# Side-chain swaps in a minibinder for NifU

The target is the bacterial nitrogen fixation protein NifU (NifU-like protein).

Target sequence: MNEQTQMNFWQDHSLEYLEMAFKTDFQERVENPDGHGRRTGECGDTVEFFLMATNGVLTSITYDVDGCKNTNACANTVVHLATGKTVDAAWNITHEDVSAFLKTLPAHDTHCAELAVGAFYLALKDLARQSKHVNTVNTKENAIDGQDIIV

Starting binder sequence: GLIEAQMQELREMLADYIARLDQATEDYQREKKSLSPEERAELRARMSQKMDEMLDAIKRMMALVEDWKKENQ

All structures and binding outcomes here are inferred by computation rather than measured.

## Methionine 51 to aspartate

Does swapping binder methionine 51 to aspartate make the association less stable?

Yes, it is predicted to be less stable. Met51 rests against target Phe22 and Lys23, whereas this candidate cannot be placed with confidence. A short, charged side chain probably covers that patch poorly. The starting binder remains the parent sequence, the best so far and the basis for comparison.

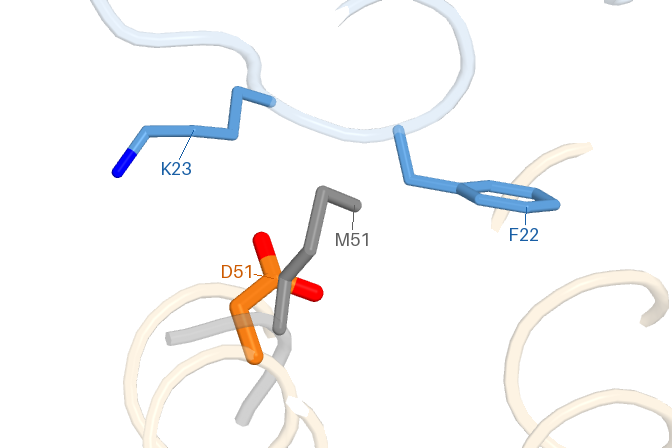
Binder methionine 51 (gray) to aspartate (orange), overlaid on the parent's pose, with target Phe22 and Lys23 (blue). Here and below, any dashes link polar atoms that lie close in one sampled model; the discussion ignores those that don't recur across predictions.

## Leucine 21 to proline

Is binding up, down or flat after swapping binder leucine 21 to proline?

Predicted binding is sharply down. Leu21, in the first helix, contacts target Phe22, and no reliable pose emerges with proline. Lacking a backbone amide hydrogen, proline may disturb the helix as well as that contact.

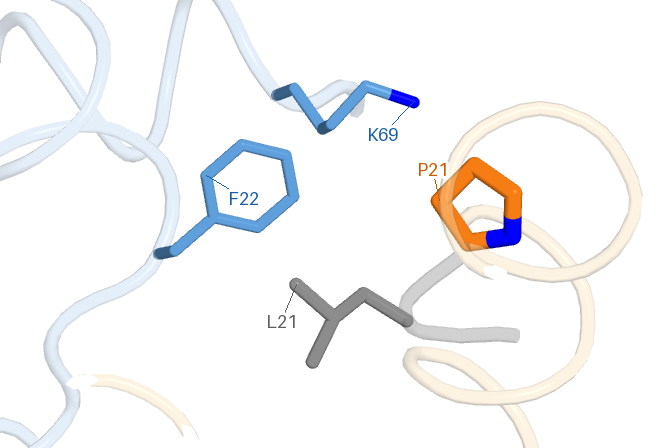
Binder leucine 21 to proline, with target Phe22 and Lys69.

## Glutamine 8 to glutamate

What is the verdict on binder glutamine 8 to glutamate: tighter, looser or the same?

Modelled binding is about the same. Gln8 lies against target Met1, while glutamate only grazes target Met1 and Gln6, suggesting that this contact contributes little. The swap is not kept.

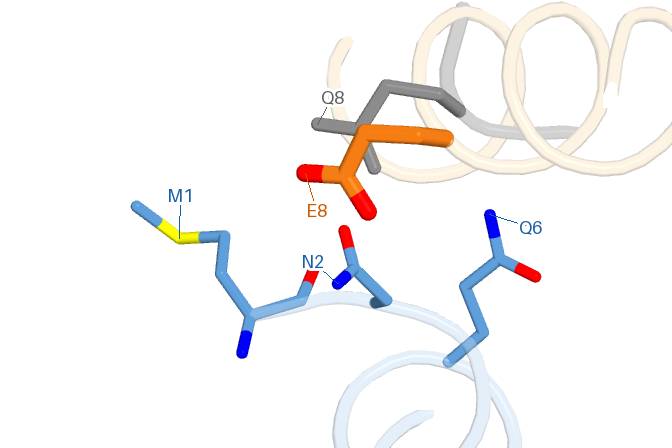
Binder glutamine 8 to glutamate, with target Met1, Asn2 and Gln6.

## Aspartate 22 to lysine

Does swapping binder aspartate 22 to lysine help or hurt?

It hurts predicted binding. Asp22 touches target Phe22 and forms a salt bridge with target Lys69. Lysine leaves the pose uncertain, plausibly because like charges replace an attractive pair.

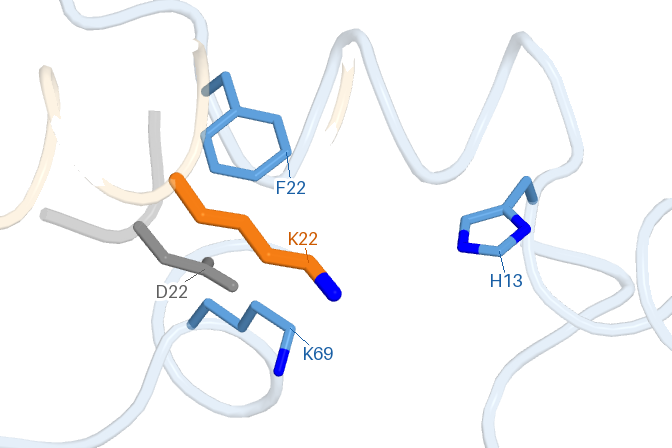
Binder aspartate 22 to lysine, with target His13, Phe22 and Lys69.

## Methionine 61 to tyrosine

Does swapping binder methionine 61 to tyrosine destabilize the complex?

No, the computed association becomes more stable. Both side chains reach from the second helix to target Trp10, but an aromatic ring may fit the broad indole better. Tyr61 enters the parent sequence.

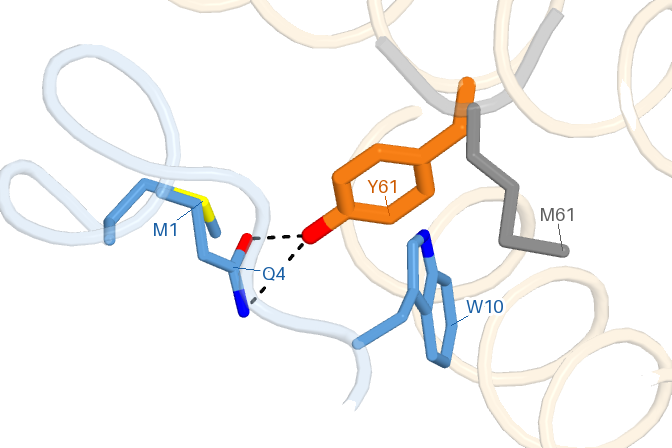
Binder methionine 61 to tyrosine, with target Met1, Gln4 and Trp10.

## Methionine 51 to valine

Up, down or flat: where does binding go with binder methionine 51 to valine?

Down, by prediction. In the current parent sequence, Met51 spans target Glu19, Phe22 and Lys23, while valine reaches only Phe22. Length appears to matter here alongside nonpolar character.

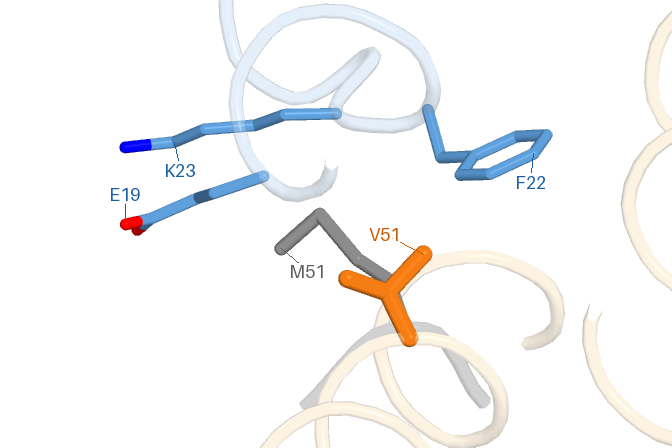
Binder methionine 51 to valine, with target Glu19, Phe22 and Lys23.

## Serine 48 to isoleucine

Is binding tighter, looser or the same with binder serine 48 to isoleucine?

It is expected to be much looser. Ser48 hydrogen-bonds to Asp25 in a target loop, and the candidate finds no convincing placement. Isoleucine cannot make that bond, and its branched bulk may crowd the loop.

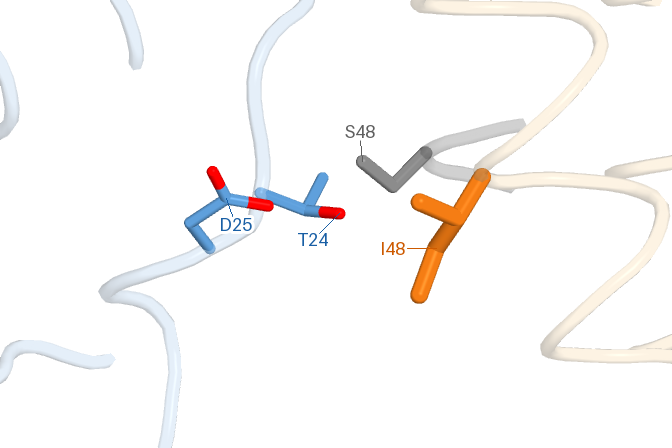
Binder serine 48 to isoleucine, with target Thr24 and Asp25.

## Leucine 14 to aspartate

Does it help or hurt to swap binder leucine 14 to aspartate?

It hurts modelled binding badly. Leu14, in the first helix, sits against target Trp10, and aspartate leaves no dependable pose. Burying a carboxylate beside the indole would probably cost hydration with little in return.

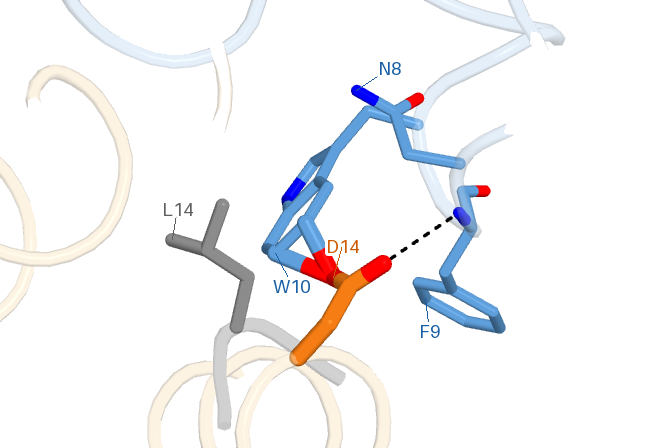
Binder leucine 14 to aspartate, with target Asn8, Phe9 and Trp10.

## Arginine 44 to aspartate

Is the association less stable after swapping binder arginine 44 to aspartate?

Yes, far less stable in the prediction. Arg44 meets target Thr24 through packing and a backbone hydrogen bond, bonds to the backbone of target Gln27, and forms a salt bridge with target Glu28. The candidate's placement is unresolved. Aspartate likely falls short of this loop and repels Glu28.

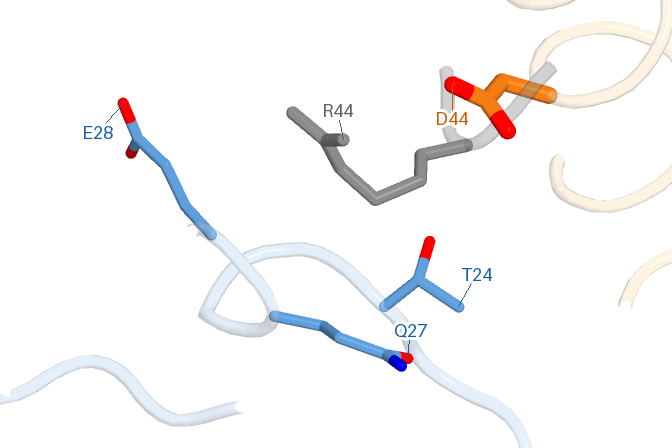
Binder arginine 44 to aspartate, with target Thr24, Gln27 and Glu28.

## Methionine 51 to aspartate, alongside Tyr61

With Tyr61 present, does binder methionine 51 to aspartate send binding up, down or neither?

Computed binding goes steeply down. Met51's packing against target Glu19, Phe22 and Lys23 gives way to an uncertain pose. Aspartate offers little nonpolar surface and may also repel Glu19.

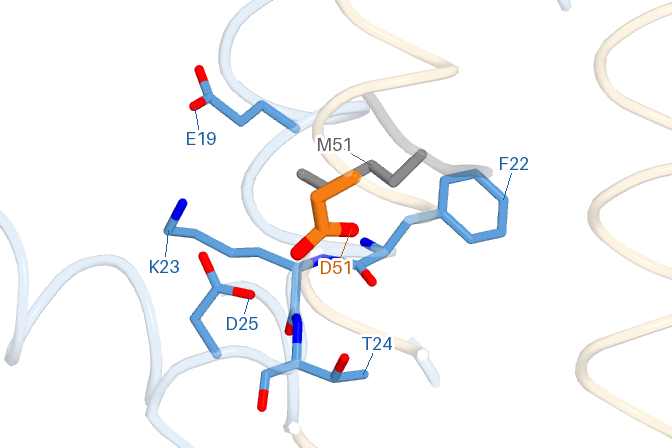
Binder methionine 51 to aspartate, overlaid on the parent's pose, with target Glu19, Phe22, Lys23, Thr24 and Asp25.

## Lysine 69 to serine

Tighter, looser or the same: how does binder lysine 69 to serine leave binding?

Much looser, according to the prediction. The binder's Lys69, near the end of the second helix, has no consistent target contact in this parent sequence, yet the candidate cannot be positioned reliably. The contacts do not explain this result.

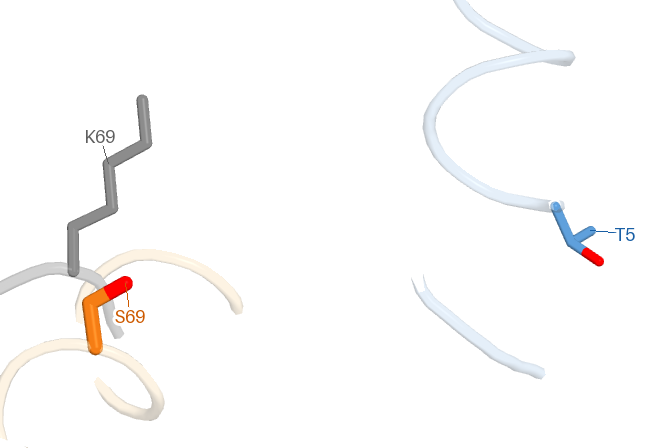
Binder lysine 69 to serine, with target Thr5.

## Aspartate 22 to glutamate

Is binding helped or hurt by swapping binder aspartate 22 to glutamate?

Predicted binding is badly hurt. Asp22 contacts target Phe22 and pairs with target Lys69, but glutamate yields no trustworthy arrangement despite keeping the charge. Together with the lysine candidate, this suggests that a longer side chain fits poorly here.

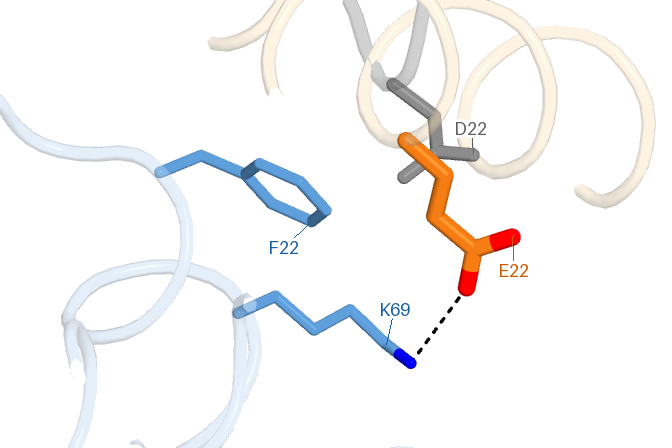
Binder aspartate 22 to glutamate, with target Phe22 and Lys69.

## Methionine 62 to arginine

Does swapping binder methionine 62 to arginine make the complex less stable?

No, the modelled complex becomes far more stable. Met62 only brushes target Leu15, whereas arginine hydrogen-bonds to the backbone of target Trp10 and His13, and the binder shifts on the target. Arginine's reach and hydrogen-bond donors suit backbone carbonyls, which may explain the gain. Arg62 joins Tyr61 in the parent sequence.

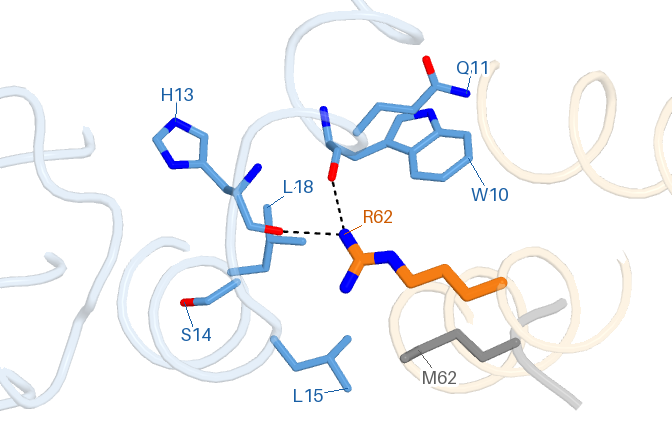
Binder methionine 62 to arginine, with target Trp10, Gln11, His13, Ser14, Leu15 and Leu18.

## Tyrosine 61 to glutamine

After swapping binder tyrosine 61 to glutamine, is binding up, down or flat?

Expected binding is far down. Glutamine still lies against target Trp10, as tyrosine does. Since methionine also trails tyrosine, the broad ring seems to provide something that flexible chains touching the same residue do not.

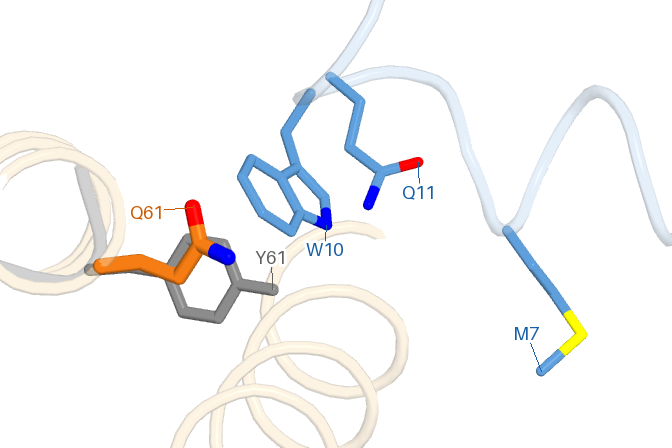
Binder tyrosine 61 to glutamine, with target Met7, Trp10 and Gln11.

## Isoleucine 18 to histidine

What is the verdict on binder isoleucine 18 to histidine: tighter, looser or unchanged?

Computed binding is looser. Ile18 contacts target Gln6 and Trp10, while histidine meets target Phe9, Trp10 and Phe22. Elsewhere, binder Met54 gains target Trp10, binder Ile58 moves from target Leu15 to Leu18, and binder Tyr61 trades target Trp10 for Met7. A polar ring may unsettle the packing around Trp10, even though it makes new contacts.

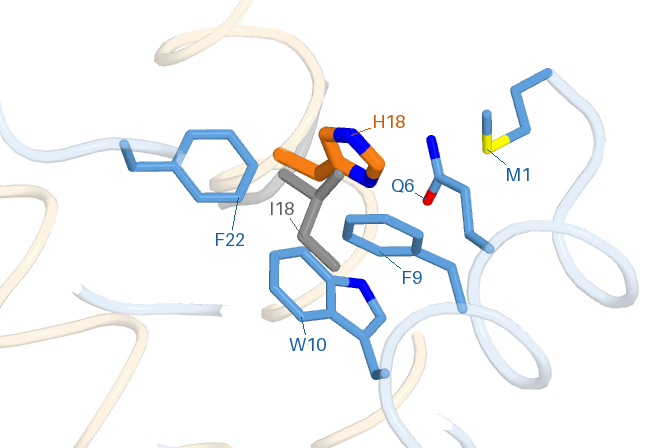
Binder isoleucine 18 to histidine, with target Met1, Gln6, Phe9, Trp10 and Phe22.

## Glutamine 29 to leucine

Does swapping binder glutamine 29 to leucine help or hurt?

It hurts greatly in the prediction. Gln29, in the first helix, hydrogen-bonds to target Gln27, which leucine hardly touches. Binder Ile18 gains contact with target Phe9, but that apparently cannot offset losing the polar link to the loop.

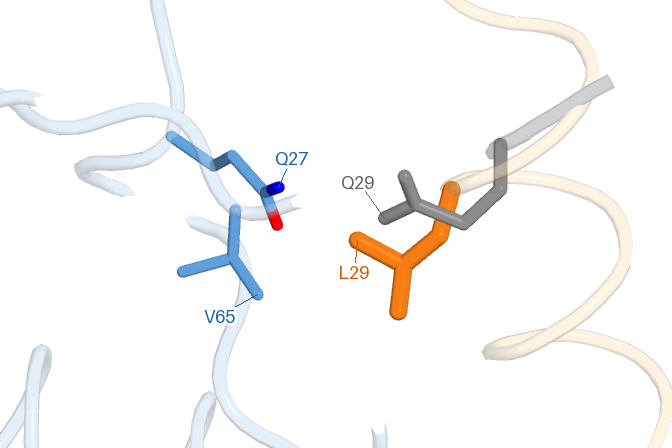
Binder glutamine 29 to leucine, with target Gln27 and Val65.

## Isoleucine 18 to glutamine

Does the association lose stability with binder isoleucine 18 to glutamine?

Yes, it is predicted to lose a great deal. Glutamine retains isoleucine's contact with target Trp10 but not Gln6. Binder Ile58 and Arg62 gain packing against target Leu18 and Leu15, respectively, while binder Arg44 and Tyr61 lose theirs against target Thr24 and Trp10. Both polar swaps here separate Tyr61 from Trp10, a possible shared cause.

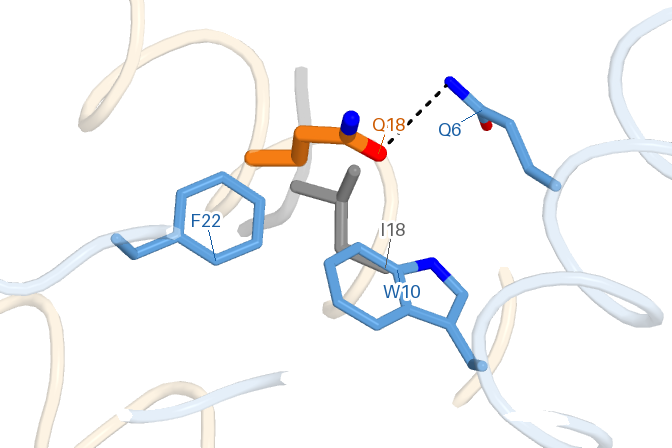
Binder isoleucine 18 to glutamine, with target Gln6, Trp10 and Phe22.

## Serine 48 to alanine

Up, down or flat: what happens to binding with binder serine 48 to alanine?

Modelled binding is roughly flat. In the shifted pose, Ser48 only skims target Asp25, as does alanine. The hydroxyl now seems dispensable, and isoleucine's earlier penalty may reflect bulk, although that candidate has a different parent sequence. Serine stays.

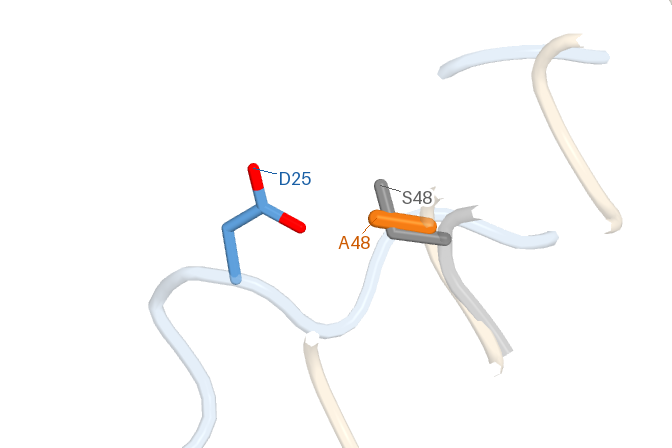
Binder serine 48 to alanine, with target Asp25.

## Leucine 14 to isoleucine

Is binding tighter, looser or the same after swapping binder leucine 14 to isoleucine?

It is predicted to be tighter. Both isomers rest against target Trp10, and binder Ile18 now also reaches target Phe22. The different branching may let neighboring nonpolar side chains settle more snugly. Ile14 is carried forward.

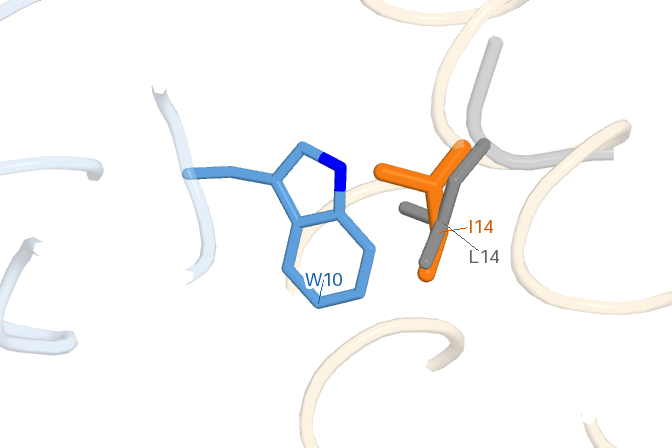
Binder leucine 14 to isoleucine, with target Trp10.

## What this target wants from a binder

The best candidate overall carries Ile14, Tyr61 and Arg62. It ranks far above the starting binder in predicted binding, and its interface is modelled with confidence.

Final binder sequence: GLIEAQMQELREMIADYIARLDQATEDYQREKKSLSPEERAELRARMSQKMDEMLDAIKRYRALVEDWKKENQ

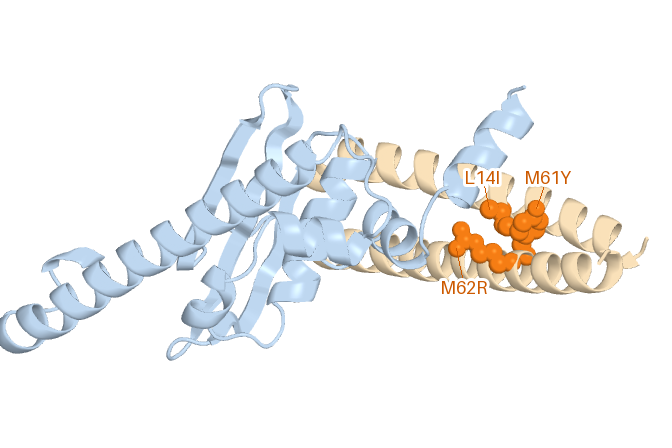
The whole final complex, with the target pale blue, the binder pale orange and side chains that differ from the start as orange spheres.

The predictions favor surrounding target Trp10 with branched nonpolar side chains at binder positions 14 and 18 and an aromatic ring at 61. They also favor arginine at 62, which bonds to the target backbone at Trp10 and His13. Against target Phe22, they prefer a helix-compatible leucine at binder position 21 and a long, nonpolar methionine at 51.

The favored polar links join binder Asp22 to target Lys69, binder Gln29 to target Gln27, and binder Arg44 to target Glu28. Binder Lys32 and Arg40 add salt bridges to target Asp64 and Glu28, respectively, though no swap tests them. A small residue suits binder position 48, and lysine is preferred over serine at binder position 69 for reasons that remain unclear.

On the binder, the predictions argue against aspartate at 14 or 51, polar residues at 18, proline at 21 and bulk at 48. They likewise disfavor reversing the charge at 22 or 44, lengthening Asp22, shortening Met51, and giving up the amide of Gln29 or the ring of Tyr61.